A phenylalanine on a helix of the target, close to the end of its chain, is the landmark of this site. It follows a pair of aspartates, so an aromatic ring sits right beside negative charge. The target is a DUF3877 family protein from Eubacteriales, possibly just one domain of it, and the binder is a 64-residue minibinder.

Target sequence: MTLEKHVIDTVKEWQTKIGTDDAGVRLYYPKVSMCGYLKLPVEEDSEKICQEAEAYFEKSVPELGHVTVTEKADRFCVFVSPEGCDYINLEIPVSEFLEGFLKVLKTQDMQQVRAYFQAFAKAHGTTVCEEDDEEDLGTVLSFADKDVEPYLYCVTDDQFGITYHRFTKDDFDTI

Starting binder: VSYAKLWKVILELMRKVSSDEEVAKKKKEVTLDGKKYLMIVIFQKNFFGTYDPESVKLIPISDN

Computed backbone of the complex, before any changes:
Amino acid sequence: MTLEKHVIDTVKEWQTKIGTDDAGVRLYYPKVSMCGYLKLPVEEDSEKICQEAEAYFEKSVPELGHVTVTEKADRFCVFVSPEGCDYINLEIPVSEFLEGFLKVLKTQDMQQVRAYFQAFAKAHGTTVCEEDDEEDLGTVLSFADKDVEPYLYCVTDDQFGITYHRFTKDDFDTI
Amino acid sequence: VSYAKLWKVILELMRKVSSDEEVAKKKKEVTLDGKKYLMIVIFQKNFFGTYDPESVKLIPISDN
């Protein structure tokens, strides 16, 4: 998982779920995450980390325009401008998986959610990884082949309905 | 690593986030497979005024 892919995927997920507007998008990363992506020591100066991050986006995804990176209290704000968001909206396709997953979530039926993961895995030559707790309060679904879909889907089924949040494996890995 | 156990801890932390900031940082020591970690979660307030986990990191703690 690269920093630019994570940023673009997150903006695209937001656009797919709630649509677009004329405001930019802000993403927040802890220092250890930014240093991991940029291959910098965790002791590195925050101003230097911001400069390296901005230079990294200029080199890796100039199509986003200028990506502003600022620091507040050891958290790094990555700002994708409205123009960068327009590029993502127009030029980056919606993930086939995500589009179908959001449709199946509307059914509010965990059996259909699990069935969608199994069907998608079969169609793409991979398998589903599933972790549940004993109380069935939350389910973590993913694919064995990360090239098919790299994210872990944390699905919560409670009195307010079925909701999800997704993470990269790197979000849970140690540095 | 058990991602389901991590997610359960994230849900517990999410319930403890106060409503006074756009972004909240929570930390908790967790033990996974007999090893200690400092788990850091960043929550961002969503459009509905509740908090979503935006990132999760595990930092190993020395078990001296």

All structures and binding effects here are computed, not measured. The landmark is target F172, and at the start the binder meets the site with its first helix and three strands. Mutations always belong to the binder, and each variant is built on and compared with the reference, the best design so far.

## Variant 1: position 10

I10->W puts a large aromatic ring in place of a helix isoleucine that rests on target F172. In summary, the predicted direction of binding is downward. The variant has no reliable pose, so its contacts are unknown, but tryptophan may be too bulky for this spot. The reference stays.

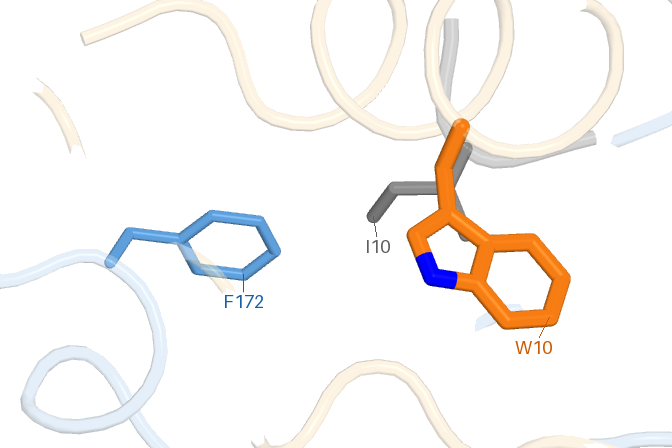
I10->W beside target F172, with the old side chain in gray, the new one in orange and target residues in blue. Each close-up shows one of several predicted models, with close polar atoms joined by dashes; some don't hold up in repeat predictions, and the text doesn't count them.

## Variant 2: position 56

V56->T alters a third-strand valine lying against target F167 and F172. Think of it as a neutral mutation for predicted binding. Threonine keeps F172, loses F167 and makes a backbone hydrogen bond with target D173, while nearby contacts reshuffle. Its valine-like size probably explains the tolerance. It is not adopted.

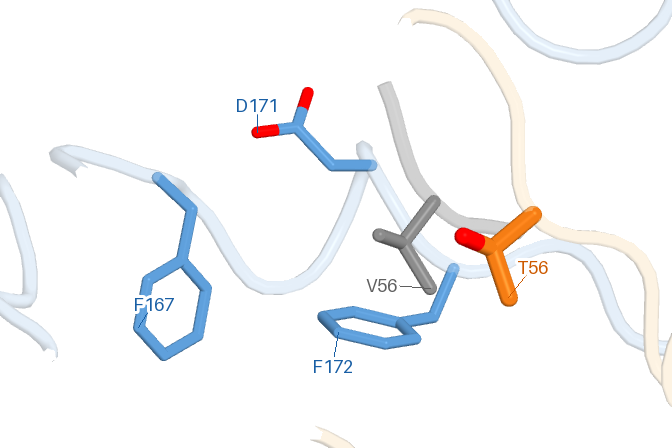
V56->T with target F167, D171 and F172.

## Variant 3: positions 6 and 42

L6->Y/I42->A changes a helix leucine touching target F172 and a second-strand isoleucine touching target P30 and R75. Against the target, the pair makes for a worse predicted binder. No dependable pose emerges. Tyrosine could crowd F172, or alanine could leave a gap over P30, and the effects cannot be separated. Both are dropped.

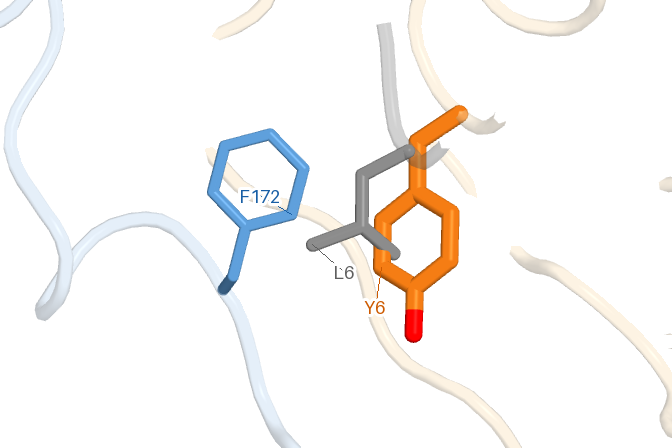
L6->Y next to target F172.

## Variant 4: positions 44, 52 and 57

Q44->I/D52->H/K57->Y alters three strand residues. Q44 lies on target Y28, D52 grazes target H165, and K57 touches target V32 and S33 while hydrogen bonding to the D170 backbone. Binding affinity following these mutations is predicted to be lower. The pose is uncertain. Losing a flexible, positive lysine near acidic residues is one possible cause, and the reference stands.

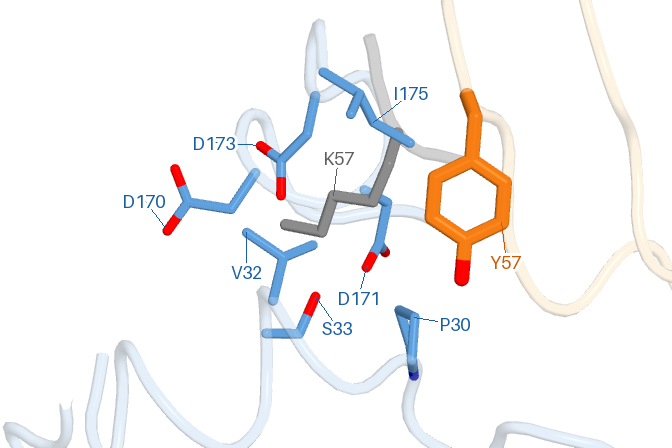
K57->Y among target P30, V32, S33, D170, D171, D173 and I175.

## Variant 5: position 56

V56->R places arginine where valine meets target F167 and F172. The summary for computed binding: downward. The binder no longer settles into a clear pose. Threonine fits here, so the likely problem is a long, charged side chain pushed against two aromatic rings. Valine stays.

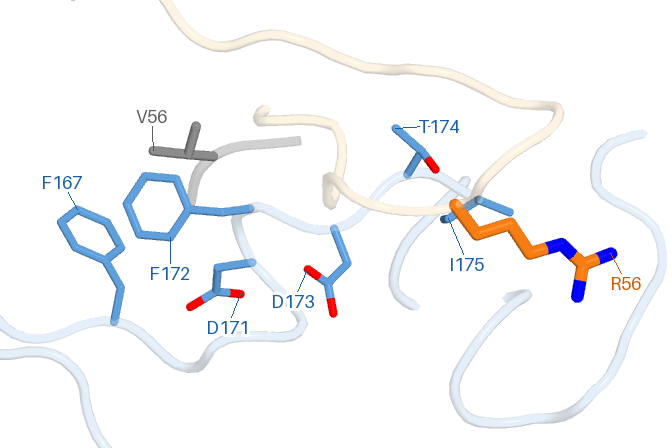
V56->R laid onto the earlier pose, with target F167 and D171 through I175.

## Variant 6: positions 7, 37 and 57

In W7->D/Y37->F/K57->M, the helix tryptophan starts out against target C154, H165 and F167, with a hydrogen bond to T156. On the strands, Y37 skims target T174, and K57 reaches target V32, S33 and D170. Think of this set as a downgrade to predicted binding. No trustworthy pose results. Trading a broad ring for a small charge is the obvious suspect, though it is not tested alone. Nothing is kept.

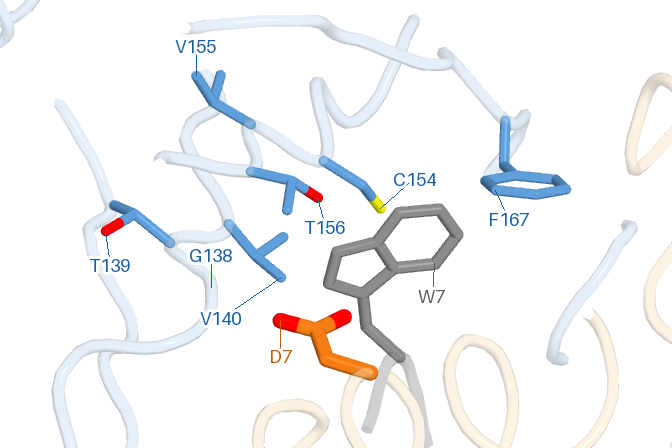
W7->D laid onto the earlier pose, with target G138, T139, V140, C154, V155, T156 and F167.

## Variant 7: positions 3, 25 and 58

Y3->K/K25->E/L58->R changes charge in three places. Helix residue Y3 touches target E131, V140, L152 and F172, and its backbone hydrogen bonds to E131. On the strands, K25 brushes target A73 and L58 brushes target F172 through I175. Against the target, the result is an essentially unchanged binder in the prediction.

K3 keeps the tyrosine's contacts and adds a salt bridge to E131, suggesting that its hydrocarbon stem can stand in for a ring. E25 meets target R75, and R58 touches T174 and hydrogen bonds to the F172 backbone. Binder V56 loses F172, so gains and losses may cancel. The reference holds.

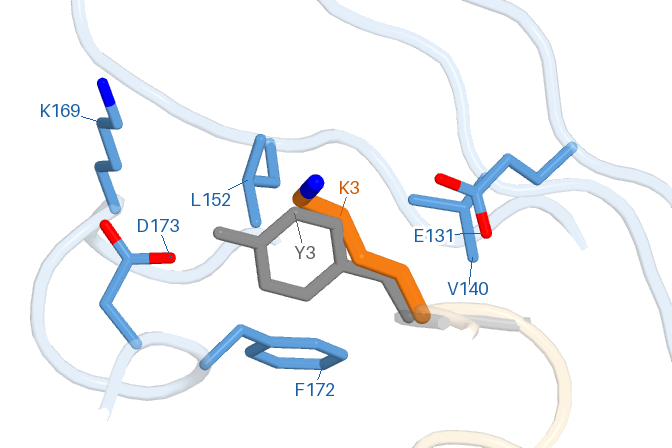
Y3->K with target E131, V140, L152, K169, F172 and D173.

## Variant 8: position 4

A4->D replaces a helix alanine that touches target E131 and D132 and hydrogen bonds to E131 through its backbone. Computed affinity following this mutation turns out lower. There is no convincing pose, but repulsion is a reasonable inference, since aspartate would face an acidic stretch of the target. It is discarded.

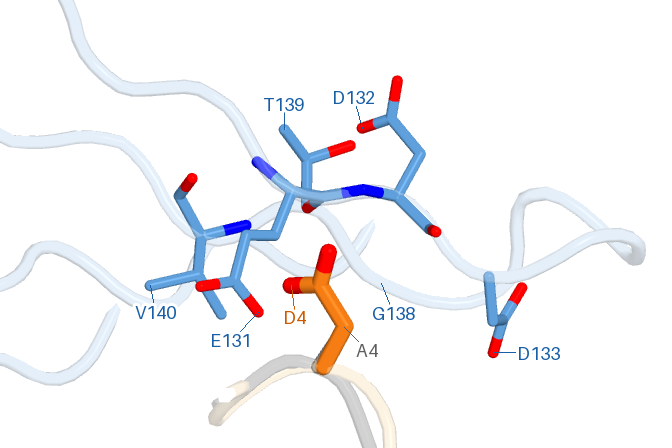
A4->D laid onto the earlier pose, with target E131 through D133 and G138 through V140.

## Variant 9: positions 8 and 56

K8->D/V56->Q changes a helix lysine that forms a salt bridge with target E135, along with the valine on target F167 and F172. Summing up, predicted binding moves downward. The placement is unresolved. Charge reversal could turn attraction into repulsion, and glutamine may be too long and polar for the aromatic patch. Neither is retained.

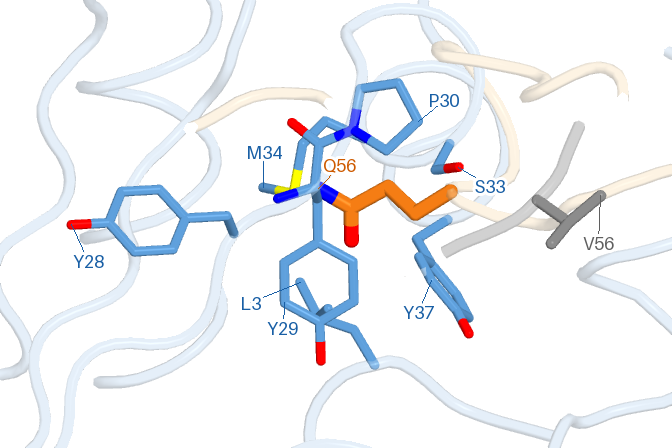
V56->Q laid onto the earlier pose, with target L3, Y28, Y29, P30, S33, M34 and Y37.

## Variant 10: positions 11 and 37

L11->Y/Y37->T alters two marginal contacts, helix residue L11 near target T156 and strand residue Y37 near target T174. Think of the pair as an expected downgrade to binding. The pose is unreliable, and such light contacts do not explain the loss. The reference is unchanged.

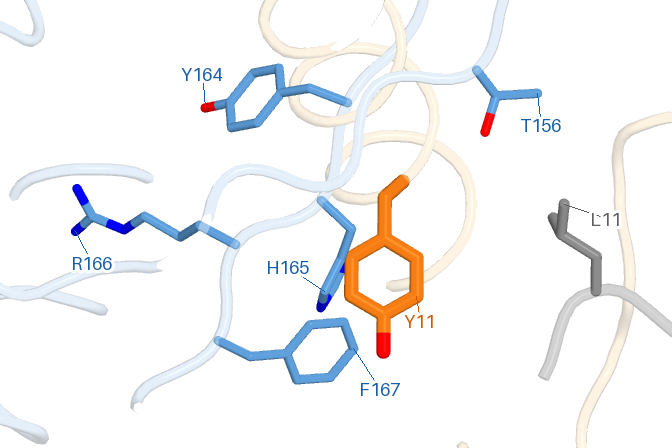
L11->Y laid onto the earlier pose, with target T156 and Y164 through F167.

## Variant 11: position 25

K25->Q removes the charge from a first-strand residue that only grazes target A73. Against the target, it makes for a better predicted binder. Glutamine settles on target R75, binder I42 gains target Y28 and Y29, and binder S55 hydrogen bonds to the Y28 backbone.

Removing a positive charge near R75 probably lets the strands sit closer. Glutamate also reaches R75 in variant 7, where the accompanying mutations may mask a benefit. K25->Q enters the reference.

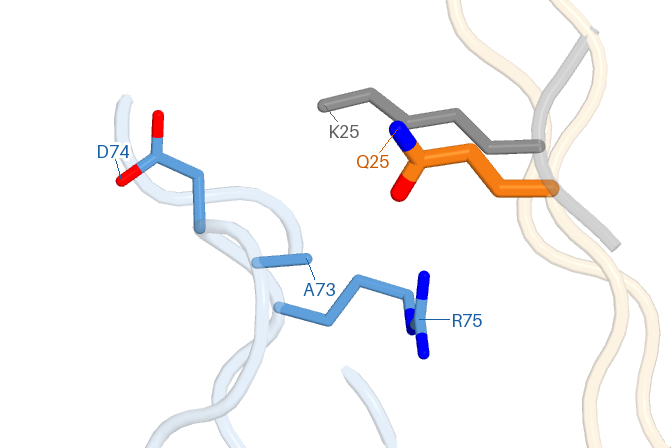
K25->Q with target A73, D74 and R75.

## Variant 12: positions 50 and 54

T50->E/E54->Q changes two third-strand residues. T50 has no lasting target contact, while E54 hydrogen bonds to the backbone of target Y28. Predicted affinity following the pair turns out about the same. E50 still has no steady partner, and Q54 keeps the bond while leaning on target L27 and Y28. Added contact need not improve a prediction, and the pair is set aside.

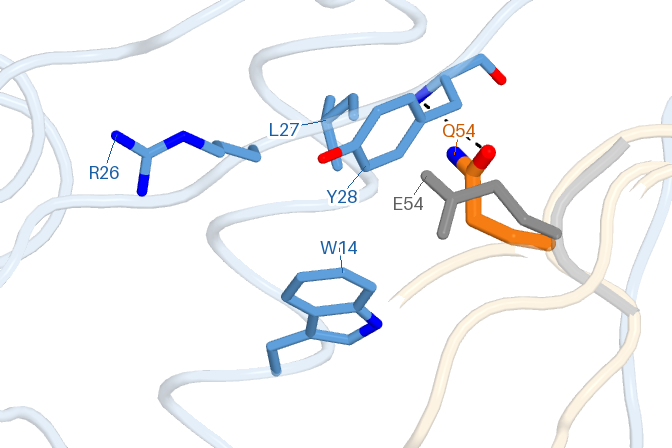
E54->Q with target W14, R26, L27 and Y28.

## Variant 13: positions 3, 23 and 56

Y3->Q/V23->T/V56->Q swaps three packing residues for polar ones. Y3 touches target E131, V140, L152 and F172, first-strand V23 touches target Y28, and V56 now touches target F167, D171 and F172. In short, the predicted direction of binding is sharply downward. No credible pose remains. Weakening several hydrophobic contacts at once probably adds up, though the blame cannot be divided. All three are dropped.

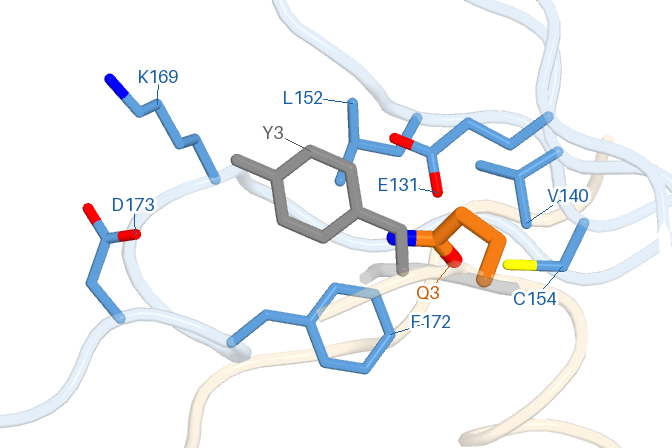
Y3->Q laid onto the earlier pose, with target E131, V140, L152, C154, K169, F172 and D173.

## Variant 14: positions 54 and 56

E54->Q/V56->A alters the glutamate bonded to the backbone of target Y28 and the valine on target F167, D171 and F172. Think of this pair as an upgrade to predicted binding. Q54 again keeps the bond and lies on L27 and Y28, while A56 still touches both phenylalanines. Binder I10 gains F167, binder M39 gains F172 and binder K57 gains D171.

A smaller residue at 56 may let its neighbors close in, consistent with the results for threonine, arginine and glutamine. Variant 12 hints that alanine matters more than Q54, but neither is tested alone. Both join the reference.

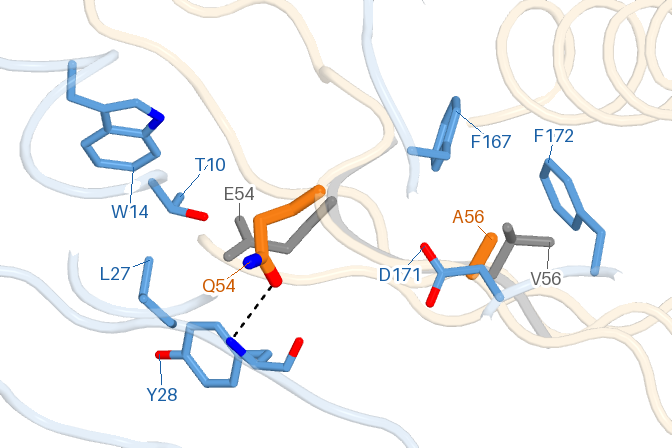
V56->A/E54->Q with target T10, W14, L27, Y28, F167, D171 and F172.

## Variant 15: positions 40, 58 and 60

I40->L/L58->F/P60->N changes three strand residues. I40 rests on target P30, L58 touches target F172 and shares a backbone hydrogen bond with D171, and P60 skims target I175. Against the target, these make for a much worse predicted binder. The pose is undetermined. A rigid ring at 58 might disturb the backbone pairing, but either other mutation could contribute. None is kept.

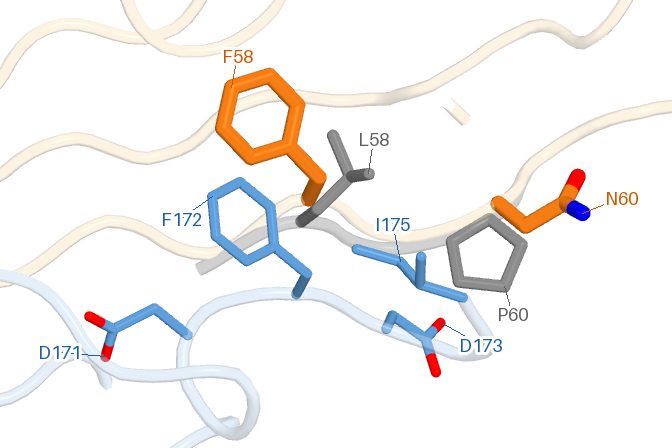
L58->F/P60->N with target D171, F172, D173 and I175.

## Variant 16: positions 4, 47 and 60

A4->M/F47->R/P60->F alters the helix alanine on target E131, a loop phenylalanine on target I18, and the proline near target I175. Binding affinity following the set is predicted to be higher. M4 keeps the backbone bond and extends across target E131, D133, T139 and V140. R47 only brushes I18, and F60 only brushes target T174. Binder K8 loses its salt bridge to E135 and touches D133.

Methionine plausibly helps by adding packing without aspartate's charge, although the credit belongs to the set. All three enter the reference.

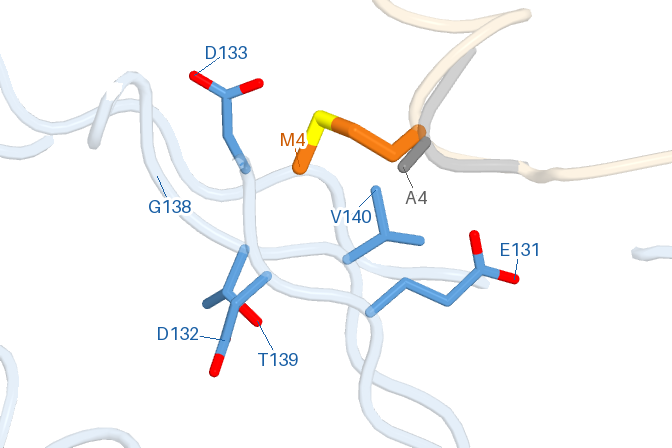
A4->M with target E131 through D133 and G138 through V140.

## Variant 17: positions 1 and 16

V1->M/K16->E changes the binder's first residue and a helix lysine, neither in steady contact with the target. The summary for predicted binding: no real movement. M1 just reaches target E131 and E16 has no regular partner, so both probably lie too far out to matter. The reference stays.

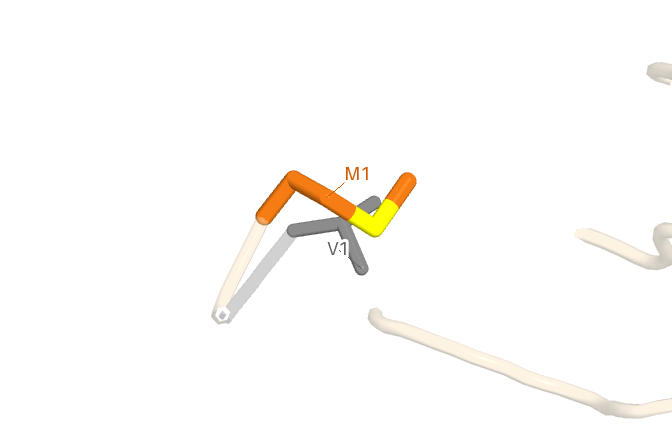
V1->M, with no target residue close enough to be drawn.

## The overall design

The best design is variant 16, which carries A4->M/K25->Q/F47->R/E54->Q/V56->A/P60->F. It is predicted to bind far better than the start, with a confidently modelled interface.

Final binder: VSYMKLWKVILELMRKVSSDEEVAQKKKEVTLDGKKYLMIVIFQKNRFGTYDPQSAKLIFISDN

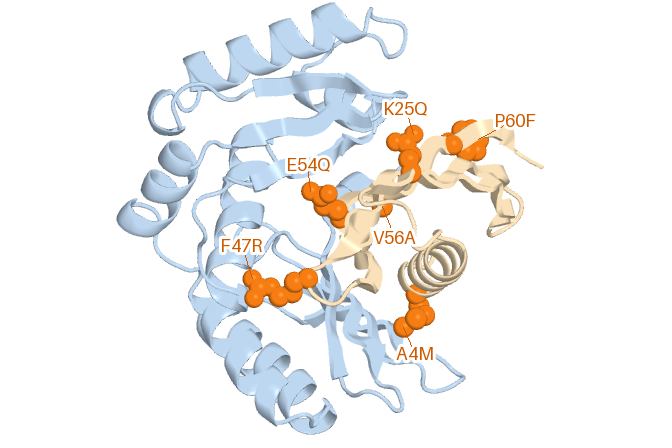
The whole final complex, with the target in pale blue, the binder in pale orange and side chains that differ from the start as orange spheres.

The predictions favor a close hydrophobic fit around target F167 and F172. Binder L6, I10, M39 and L58 surround F172, while W7 covers F167, C154 and H165. Position 56 does best when small, and position 3 accepts tyrosine or a long lysine. Beside the target's acidic stretch, the favored design has uncharged methionine at 4 and positive lysine at 8.

On the strands, the predictions favor neutral glutamine at 25 against target R75, and branched hydrophobic residues at 23, 40 and 42 over target Y28 and P30. Binder Q54, S55, K57 and L58 add hydrogen bonds to the target's backbone.

The clearest things to avoid, each predicted to weaken binding on its own, are tryptophan at 10, arginine at 56 and aspartate at 4. Combined mutations also argue, less firmly, against glutamine at 56, negative charge at 7 or 8, and aromatic rings at 6 or 58.